# Fitting an antibody to a Rhodococcus helix-turn-helix protein

How can an antibody grip a surface where greasy side chains sit beside acids and small polar groups? Covering the former is favorable, but burying the latter without a partner is costly. This site on a helix-turn-helix domain-containing protein from Rhodococcus mixes them across helices and a short loop.

Target: MSTSNQTELNPVNVALGKSAQSAIALTSIPFDEICAAVNLSTEAMHRRLSGRIPFLCVEVVQLANFLNMPVSDLLADSFDAAVTS

Starting antibody Fv: VH: EVQLQESGPSLVKPSQTLSLTCSVTGDSVTKLYLSWIRKFPGNKLEYMGYINPSGTTNYHPSLKSRISITRDTSKNQHYLQLSSVTTEDTATYYCANFAGEYWGEGTLVTVSA VL: DIVLTQSPATLSVTPGDSVSLSCRASQSVLFHLHWYQQKSHESPRLLIKYASYRASGIPSRFSGSGSGTDFTLSINSVETEDFGMYFCQQTLSFPYTFGGGTKLEIK

Predicted starting complex, target first:
């Protein structure tokens, strides 16, 4: 489904965005360096962090690799949100 | 536990170069985002710049022509050099990691003729 | 440069009071706002990172809230060791900037 300007947020995308925000908050890395590693502008990254736009699979992998953490740790709450819904 | 300690002269004459050392223990300078921050008289804080784990730097635009942040990985130290100082550079200088979790004790540098 | 305006400049309270300190940004910093405490003759101490995450070792009486341009540091039941200066900092856009500070003092 094509995303409108006033989209209701998908809970799976919101859960992934919250997991990514928490992972970023635990780091000691400047935000603009994180965004550059994933090839996103700061605005584009924030749209993903809020759950307005889903992360691409490659972006999740790049983020996890740059943050030196398993992809599964980023996705855990998204899997839980998908399963329990 | 990461610990940071500044060292260097407390008095510098105008037009000279201010040079400070930050000694790092508890982790390698190659794993940290290390910054210099200064506090002016009157409690104004200024973020001067940082050096990332790969050795790439990012400097406050107003200081870019005068500042150099470098490191020595064998000594586990990073350094601030600020050239052409004036009395307006009088401040307490701190080294810290980017996230602000670890700070040195700070060192007051006075620029005076 | 993003200007952070802290209010009030001075806040006089009795230990046991609950207080809120304000930081307002000249443009949105989203959630990239951090709070520091600095007592006389000490280095700054990180309290809250990314608007709402308490730093390691910070008592639960400290909490942060807000996003965008308006941020609040709350101290529930102020203790005597809490008196000192409080600064906000943004790290969304370089140069990173600090607020002018709020002095928390005993009434």
């Amino acid at each position: 489904m094509s995303t409108s300007n006033q989209t209701e947020l998908n809970p799976v995308n919101v859960a992934l965005g919250k997991s990514a925000q928490s992972a970023i908050a635990l780091t000691s890395i400047p935000f603009d360096e994180i965004c550059a590693a994933v090839n996103l502008s700061t605005e584009a990254m924030h749209r993903r962090l809020s759950g307005r736009i889903p992360f691409l699979c490659v972006e999740v992998v790049q983020l996890a690799n740059f943050l030196n953490m398993p992809v599964s740790d980023l996705l855990a709450d998204s899997f839980d949100a998908a399963v329990t819904s | 536990e990461v610990q940071l300690q500044e060292s260097g002269p407390s008095l510098v004459k105008p037009s000279q170069t201010l040079s400070l050392t930050c000694s790092v223990t508890g982790d390698s300078v190659t794993k940290l985002y290390l910054s210099w921050i200064r506090k002016f008289p009157g409690n104004k804080l200024e973020y001067m710049g940082y050096i990332n784990p790969s050795g790439t730097t990012n400097y406050h635009p107003s200081l870019k022509s005068r500042i150099s942040i470098t490191r020595d990985t064998s000594k586990n130290q990073h350094y601030l050099q600020l050239s052409s100082v004036t009395t307006e550079d009088t401040a307490t200088y701190y080294c810290a990691n980017f996230a602000g979790e670890y700070w040195g004790e700070g060192t007051l540098v006075t620029v005076s003729a | 440069d993003i200007v952070l305006t802290q209010s009030p400049a001075t806040l006089s309270v009795t230990p046991g009071d609950s207080v809120s300190l304000s930081c307002r940004a000249s443009q949105s910093v989203l959630f990239h706002l951090h709070w520091y405490q600095q007592k006389s003759h000490e280095s700054p101490r990180l309290l809250i990172k990314y608007a709402s995450y308490r730093a390691s070792g910070i008592p639960s009486r400290f909490s942060g809230s807000g996003s965008g341009t308006d941020f609040t540091l709350s101290i529930n039941s102020v203790e005597t060791e809490d008196f000192g200066m409080y600064f906000c900092q943004q790290t969304l856009s370089f140069p990173y900037t600090f607020g002018g500070g709020t002095k928390l003092e005993i009434k």

All structures and binding changes here are computed predictions, not observations. Numbering runs sequentially along each chain, and antibody residues are marked heavy or light. Each candidate is compared with the parent sequence, the best design at that point.

## Contacts across both chains

Heavy Y33 packs against target I29, P30 and E33 and hydrogen-bonds to E33. Does Y to W at position 33 improve binding, or is it a liability?

Neither; it is predicted to be neutral. Tryptophan reproduces these contacts, so its larger ring apparently adds little.

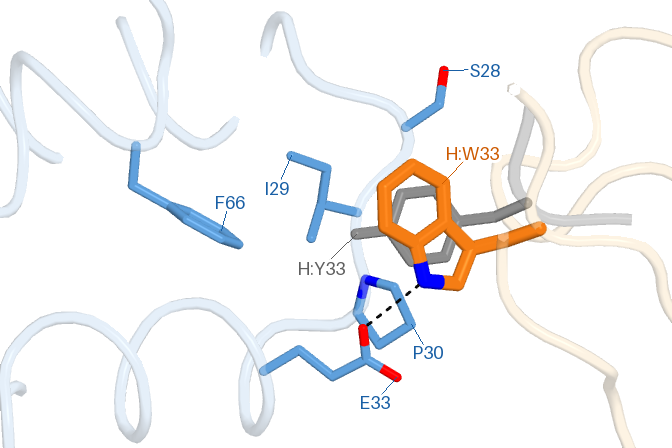
Heavy Y to W at position 33 near target I29, P30 and E33, with the old side chain gray, the new one orange and target residues blue. In every panel, a dashed line is a polar contact in that particular model; some don't hold up in repeat predictions, and the text doesn't count them.

Heavy F98 rests on target I29 and P30. How should a candidate with F to L at position 98 rank against the parent sequence?

Below it, in predicted binding. Leucine reaches only P30, and heavy Y50 loses its hold on target E33. The broad ring probably covers this nonpolar patch better.

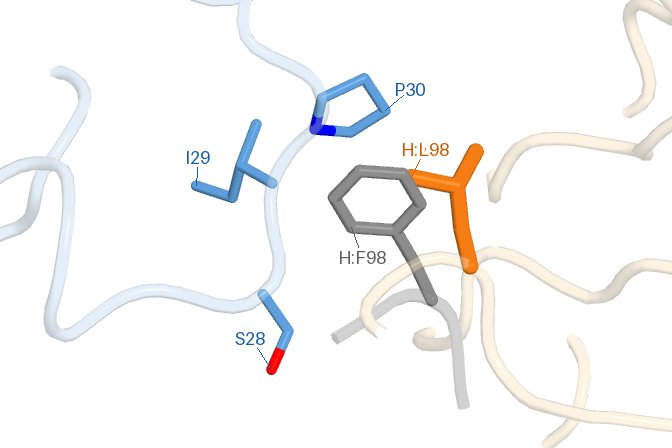
Heavy F to L at position 98 beside target S28, I29 and P30.

Light L92 packs against target F31. How does binding shift, if at all, with L to G at position 92?

It shows no real shift in the model. Glycine makes no lasting contact, suggesting that the leucine contributes little.

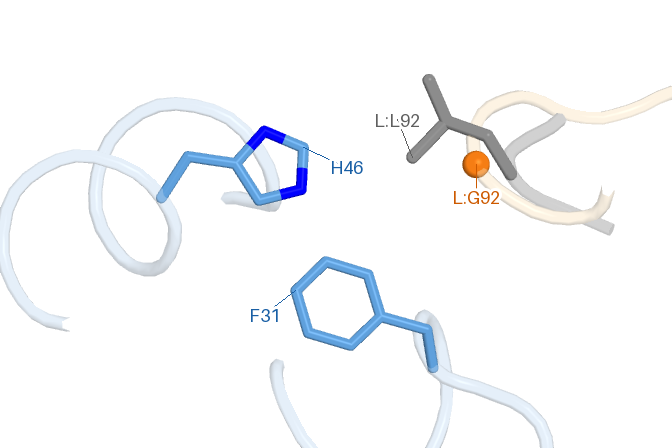
Light L to G at position 92 with target F31 and H46.

Heavy Y33 contacts target I29, P30 and E33, while heavy E101 hydrogen-bonds to target S28. Is Y to K at position 33, with E to D at position 101, an upgrade?

No, it is a predicted downgrade. Lysine touches P30 and forms a salt bridge with target D32, aspartate keeps the S28 bond, and light F31 meets target F31. However, position 33 gives up I29 and E33, and heavy Y50 loses P30 and E33. Those combined losses may outweigh the gains, though neither swap can be blamed alone.

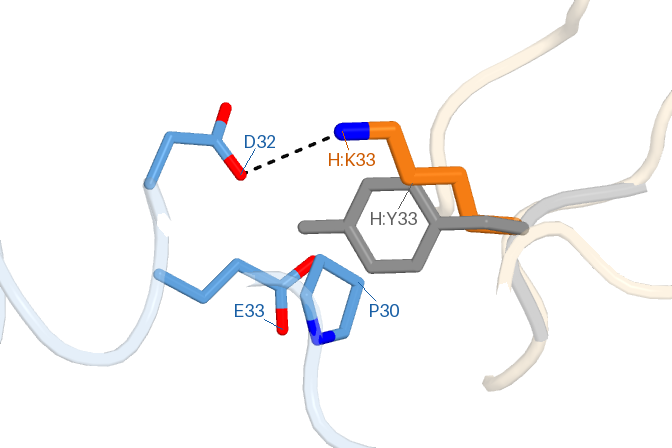
Heavy Y to K at position 33 near target P30, D32 and E33, with the old binder overlaid on the new pose.

Light Y53 hydrogen-bonds to target S22 and packs against A25. Does Y to D at position 53 help binding or hurt it?

Neither, by prediction. Aspartate only grazes A25, and light F31 slips off target L49, so these contacts seem dispensable.

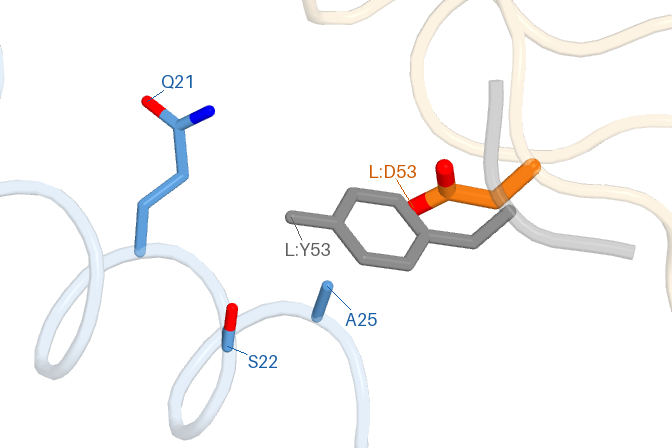
Light Y to D at position 53 near target Q21, S22 and A25.

## CDR-H3 and CDR-H2

Heavy E101, in CDR-H3, hydrogen-bonds to target S28. Where does E to P at position 101 rank against the parent sequence?

Above it in predicted binding, so the swap is carried forward. Proline makes no stable target contact, and heavy A99 also leaves S28, so contacts do not explain the gain. Proline may stiffen the loop in a useful shape.

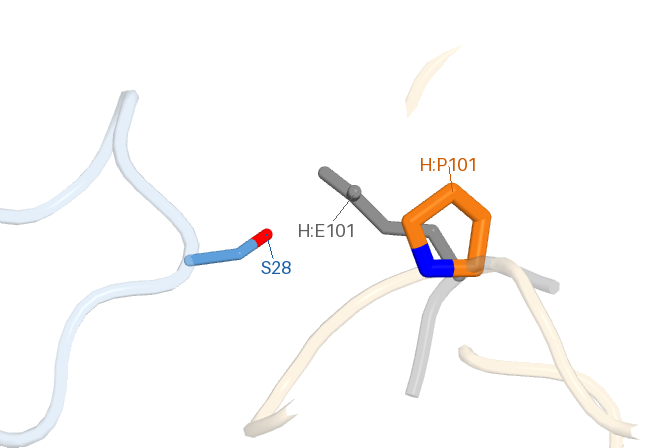
Heavy E to P at position 101 near target S28.

Heavy N58, in CDR-H2, has no lasting target contact. Which way, if any, does binding move with N to K at position 58?

Predicted binding moves upward, and the swap joins the parent sequence. Lysine forms a salt bridge with target D32, and the heavy F98 backbone gains a hydrogen bond to target S28. The long, positive side chain probably helps by reaching an acid without displacing existing packing.

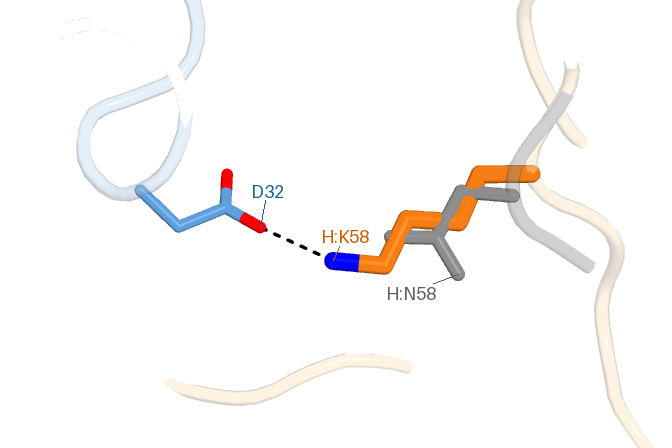
Heavy N to K at position 58 beside target D32.

Heavy Y50 packs against target P30 and E33 and hydrogen-bonds to E33. Is Y to I at position 50 an upgrade?

No, it is a sideways move in the model. Isoleucine merely brushes P30, which suggests that the tyrosine's contacts are not essential in this background.

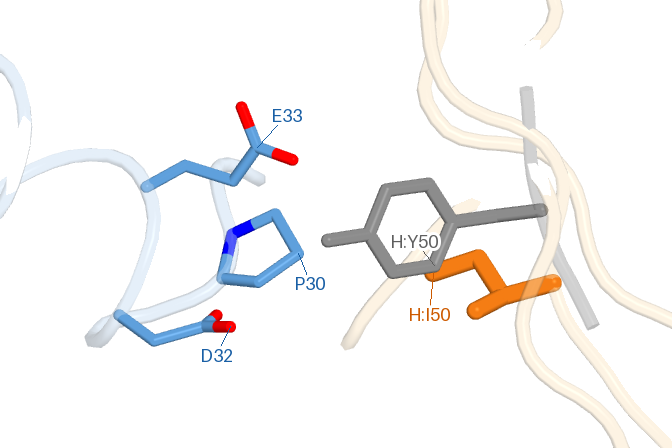
Heavy Y to I at position 50 with target P30, D32 and E33.

## The light-chain loops

Light L30 packs against target H46, while light F94 has no persistent target contact. Does L to Y at position 30, with F to M at position 94, improve binding or weaken it?

It improves predicted binding, and both swaps are kept. Tyrosine still packs against H46, and methionine makes no stable contact. Heavy N52 gains packing on target E33, while light F31 leaves H46. An aromatic ring may suit the histidine, but neither swap is tested alone.

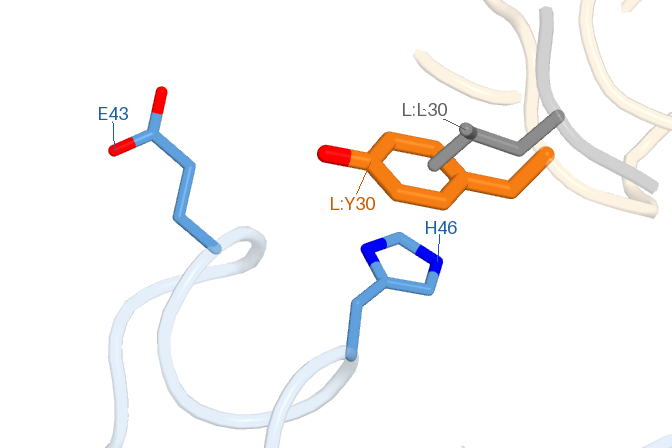
Light L to Y at position 30 near target E43 and H46.

Light Y53 now packs against target S22 and A25 and hydrogen-bonds to S22. How does Y to F at position 53 rank?

Level with the parent sequence in computed binding. Phenylalanine keeps the packing without the hydrogen bond. The hydroxyl appears optional, consistent with the aspartate result.

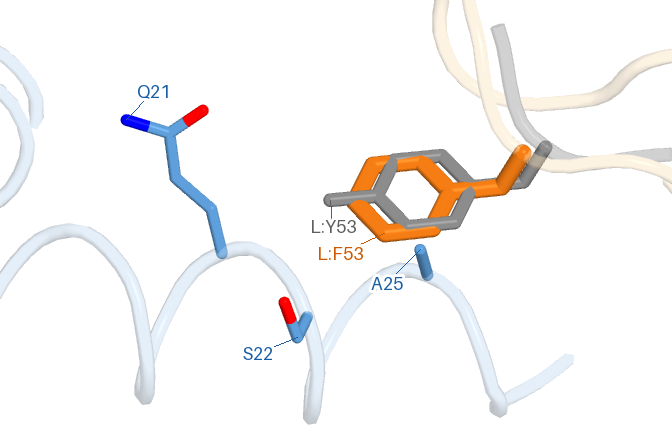
Light Y to F at position 53 near target Q21, S22 and A25.

## The heavy chain around the target loop

Heavy K31 has no lasting target contact; heavy F98 packs against target S28, I29 and P30, its backbone bonded to S28. How does binding respond to K to S at position 31 with F to Y at position 98?

It shifts downward in the prediction. Serine makes no stable contact and tyrosine preserves those of phenylalanine, so contacts offer no explanation. The added hydroxyl or the lost positive charge could be responsible.

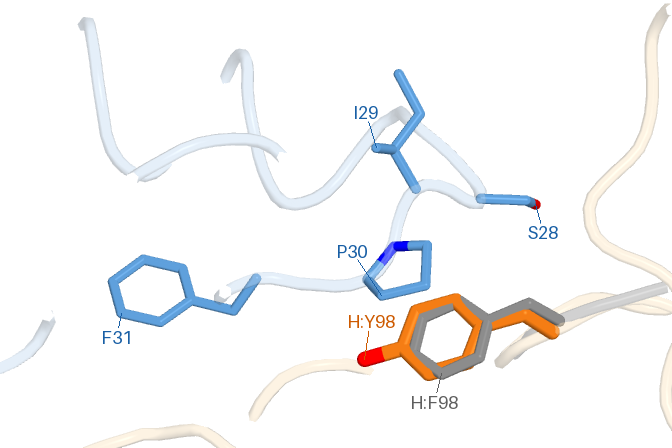
Heavy F to Y at position 98 beside target S28, I29, P30 and F31.

Heavy G100 only skims target S28. Is G to D at position 100 a step up from the parent sequence?

No, it is a predicted step sideways. Aspartate also skims S28, and the heavy A99 backbone gains a hydrogen bond to it. The position seems to have room to spare.

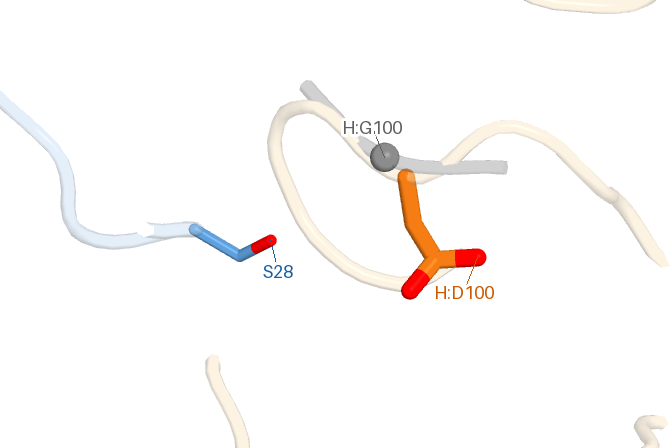
Heavy G to D at position 100 near target S28.

Heavy Y33 now packs against target I29, P30 and E33 without a hydrogen bond. In this background, is Y to W at position 33 a help or a liability?

Neither; the prediction is again neutral. Tryptophan keeps the packing and bonds to E33, while heavy N52 loses its packing there, possibly an even trade.

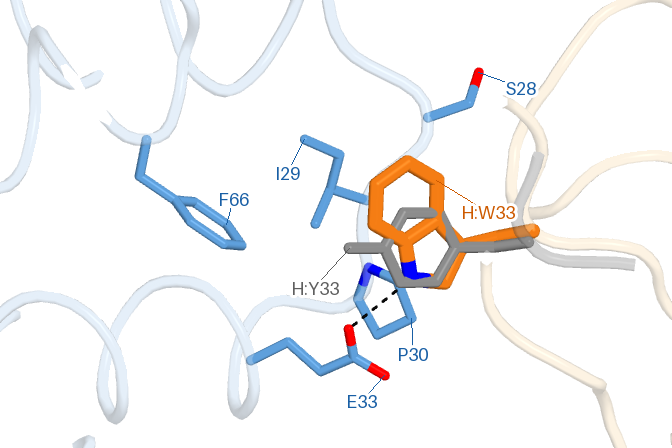
Heavy Y to W at position 33 with target S28, I29, P30, E33 and F66.

With heavy Y33 still against target I29, P30 and E33, where does Y to V at position 33 rank?

Level with the parent sequence in modelled binding. Valine touches only P30, so a ring seems unnecessary here, and losing it is unlikely to explain the earlier lysine candidate by itself.

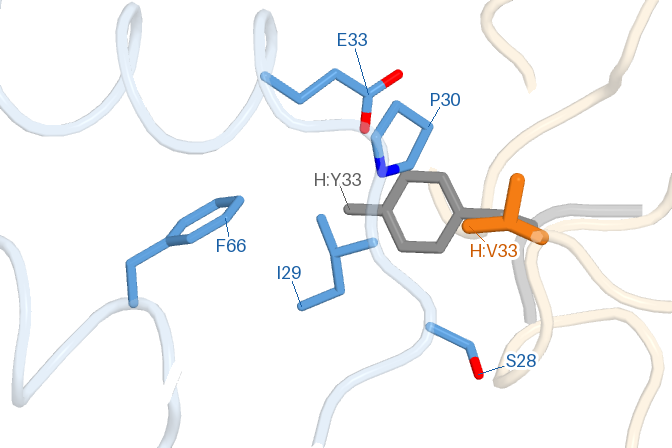
Heavy Y to V at position 33 with target S28, I29, P30, E33 and F66.

Heavy G100 lies just within reach of target S28. Does binding shift with G to R at position 100?

It is predicted to stay about the same. Arginine packs against S28 and hydrogen-bonds to it, and the heavy A99 backbone bonds to it too, but heavy K58 loses its salt bridge with target D32. Gains and loss may cancel.

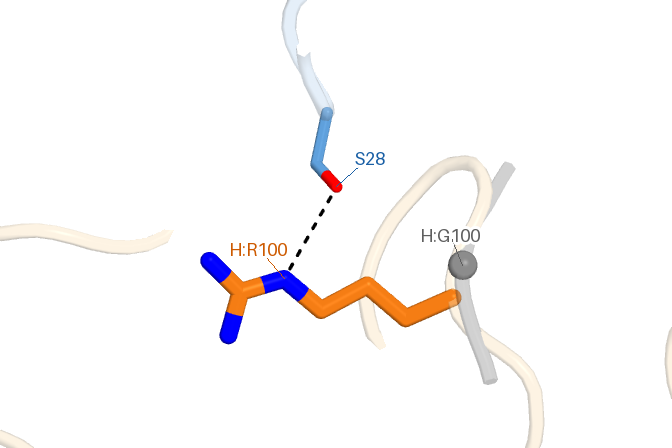
Heavy G to R at position 100 near target S28.

## What this surface asks of a binder

The best design carries heavy E to P at position 101 and N to K at 58, plus light L to Y at 30 and F to M at 94. It is predicted to bind far better than the start, with a confidently modelled interface.

Final sequence: VH: EVQLQESGPSLVKPSQTLSLTCSVTGDSVTKLYLSWIRKFPGNKLEYMGYINPSGTTKYHPSLKSRISITRDTSKNQHYLQLSSVTTEDTATYYCANFAGPYWGEGTLVTVSA VL: DIVLTQSPATLSVTPGDSVSLSCRASQSVYFHLHWYQQKSHESPRLLIKYASYRASGIPSRFSGSGSGTDFTLSINSVETEDFGMYFCQQTLSMPYTFGGGTKLEIK

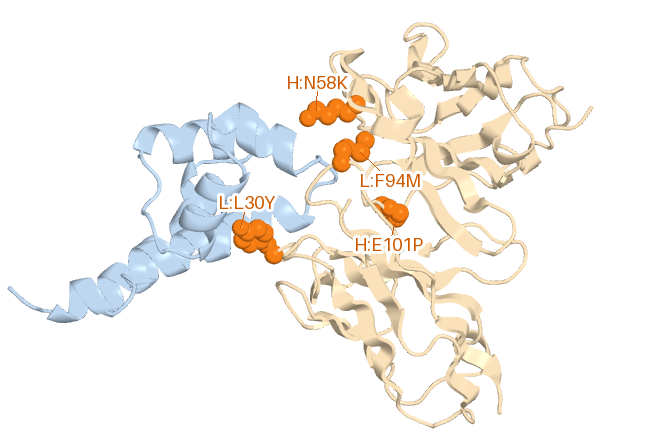
The final complex, with the target pale blue, the binder pale orange and side chains that differ from the start as orange spheres.

The predictions favor phenylalanine at heavy 98 over target S28, I29 and P30, lysine at heavy 58 facing target D32, and proline at heavy 101. They also favor light Y30 against target H46, though only as tested alongside light M94.

Heavy Y33 and Y50 cover target P30 and E33, yet each tolerates a smaller nonpolar side chain when changed alone. Light 53, light 92 and heavy 100 are also forgiving, and extra hydrogen bonds do not reliably raise predicted affinity.

The predictions argue against leucine at heavy 98, heavy K33 paired with D101, and heavy S31 paired with Y98. They favor keeping the target's nonpolar loop patch covered and pairing its nearby acid from a position that leaves that packing intact.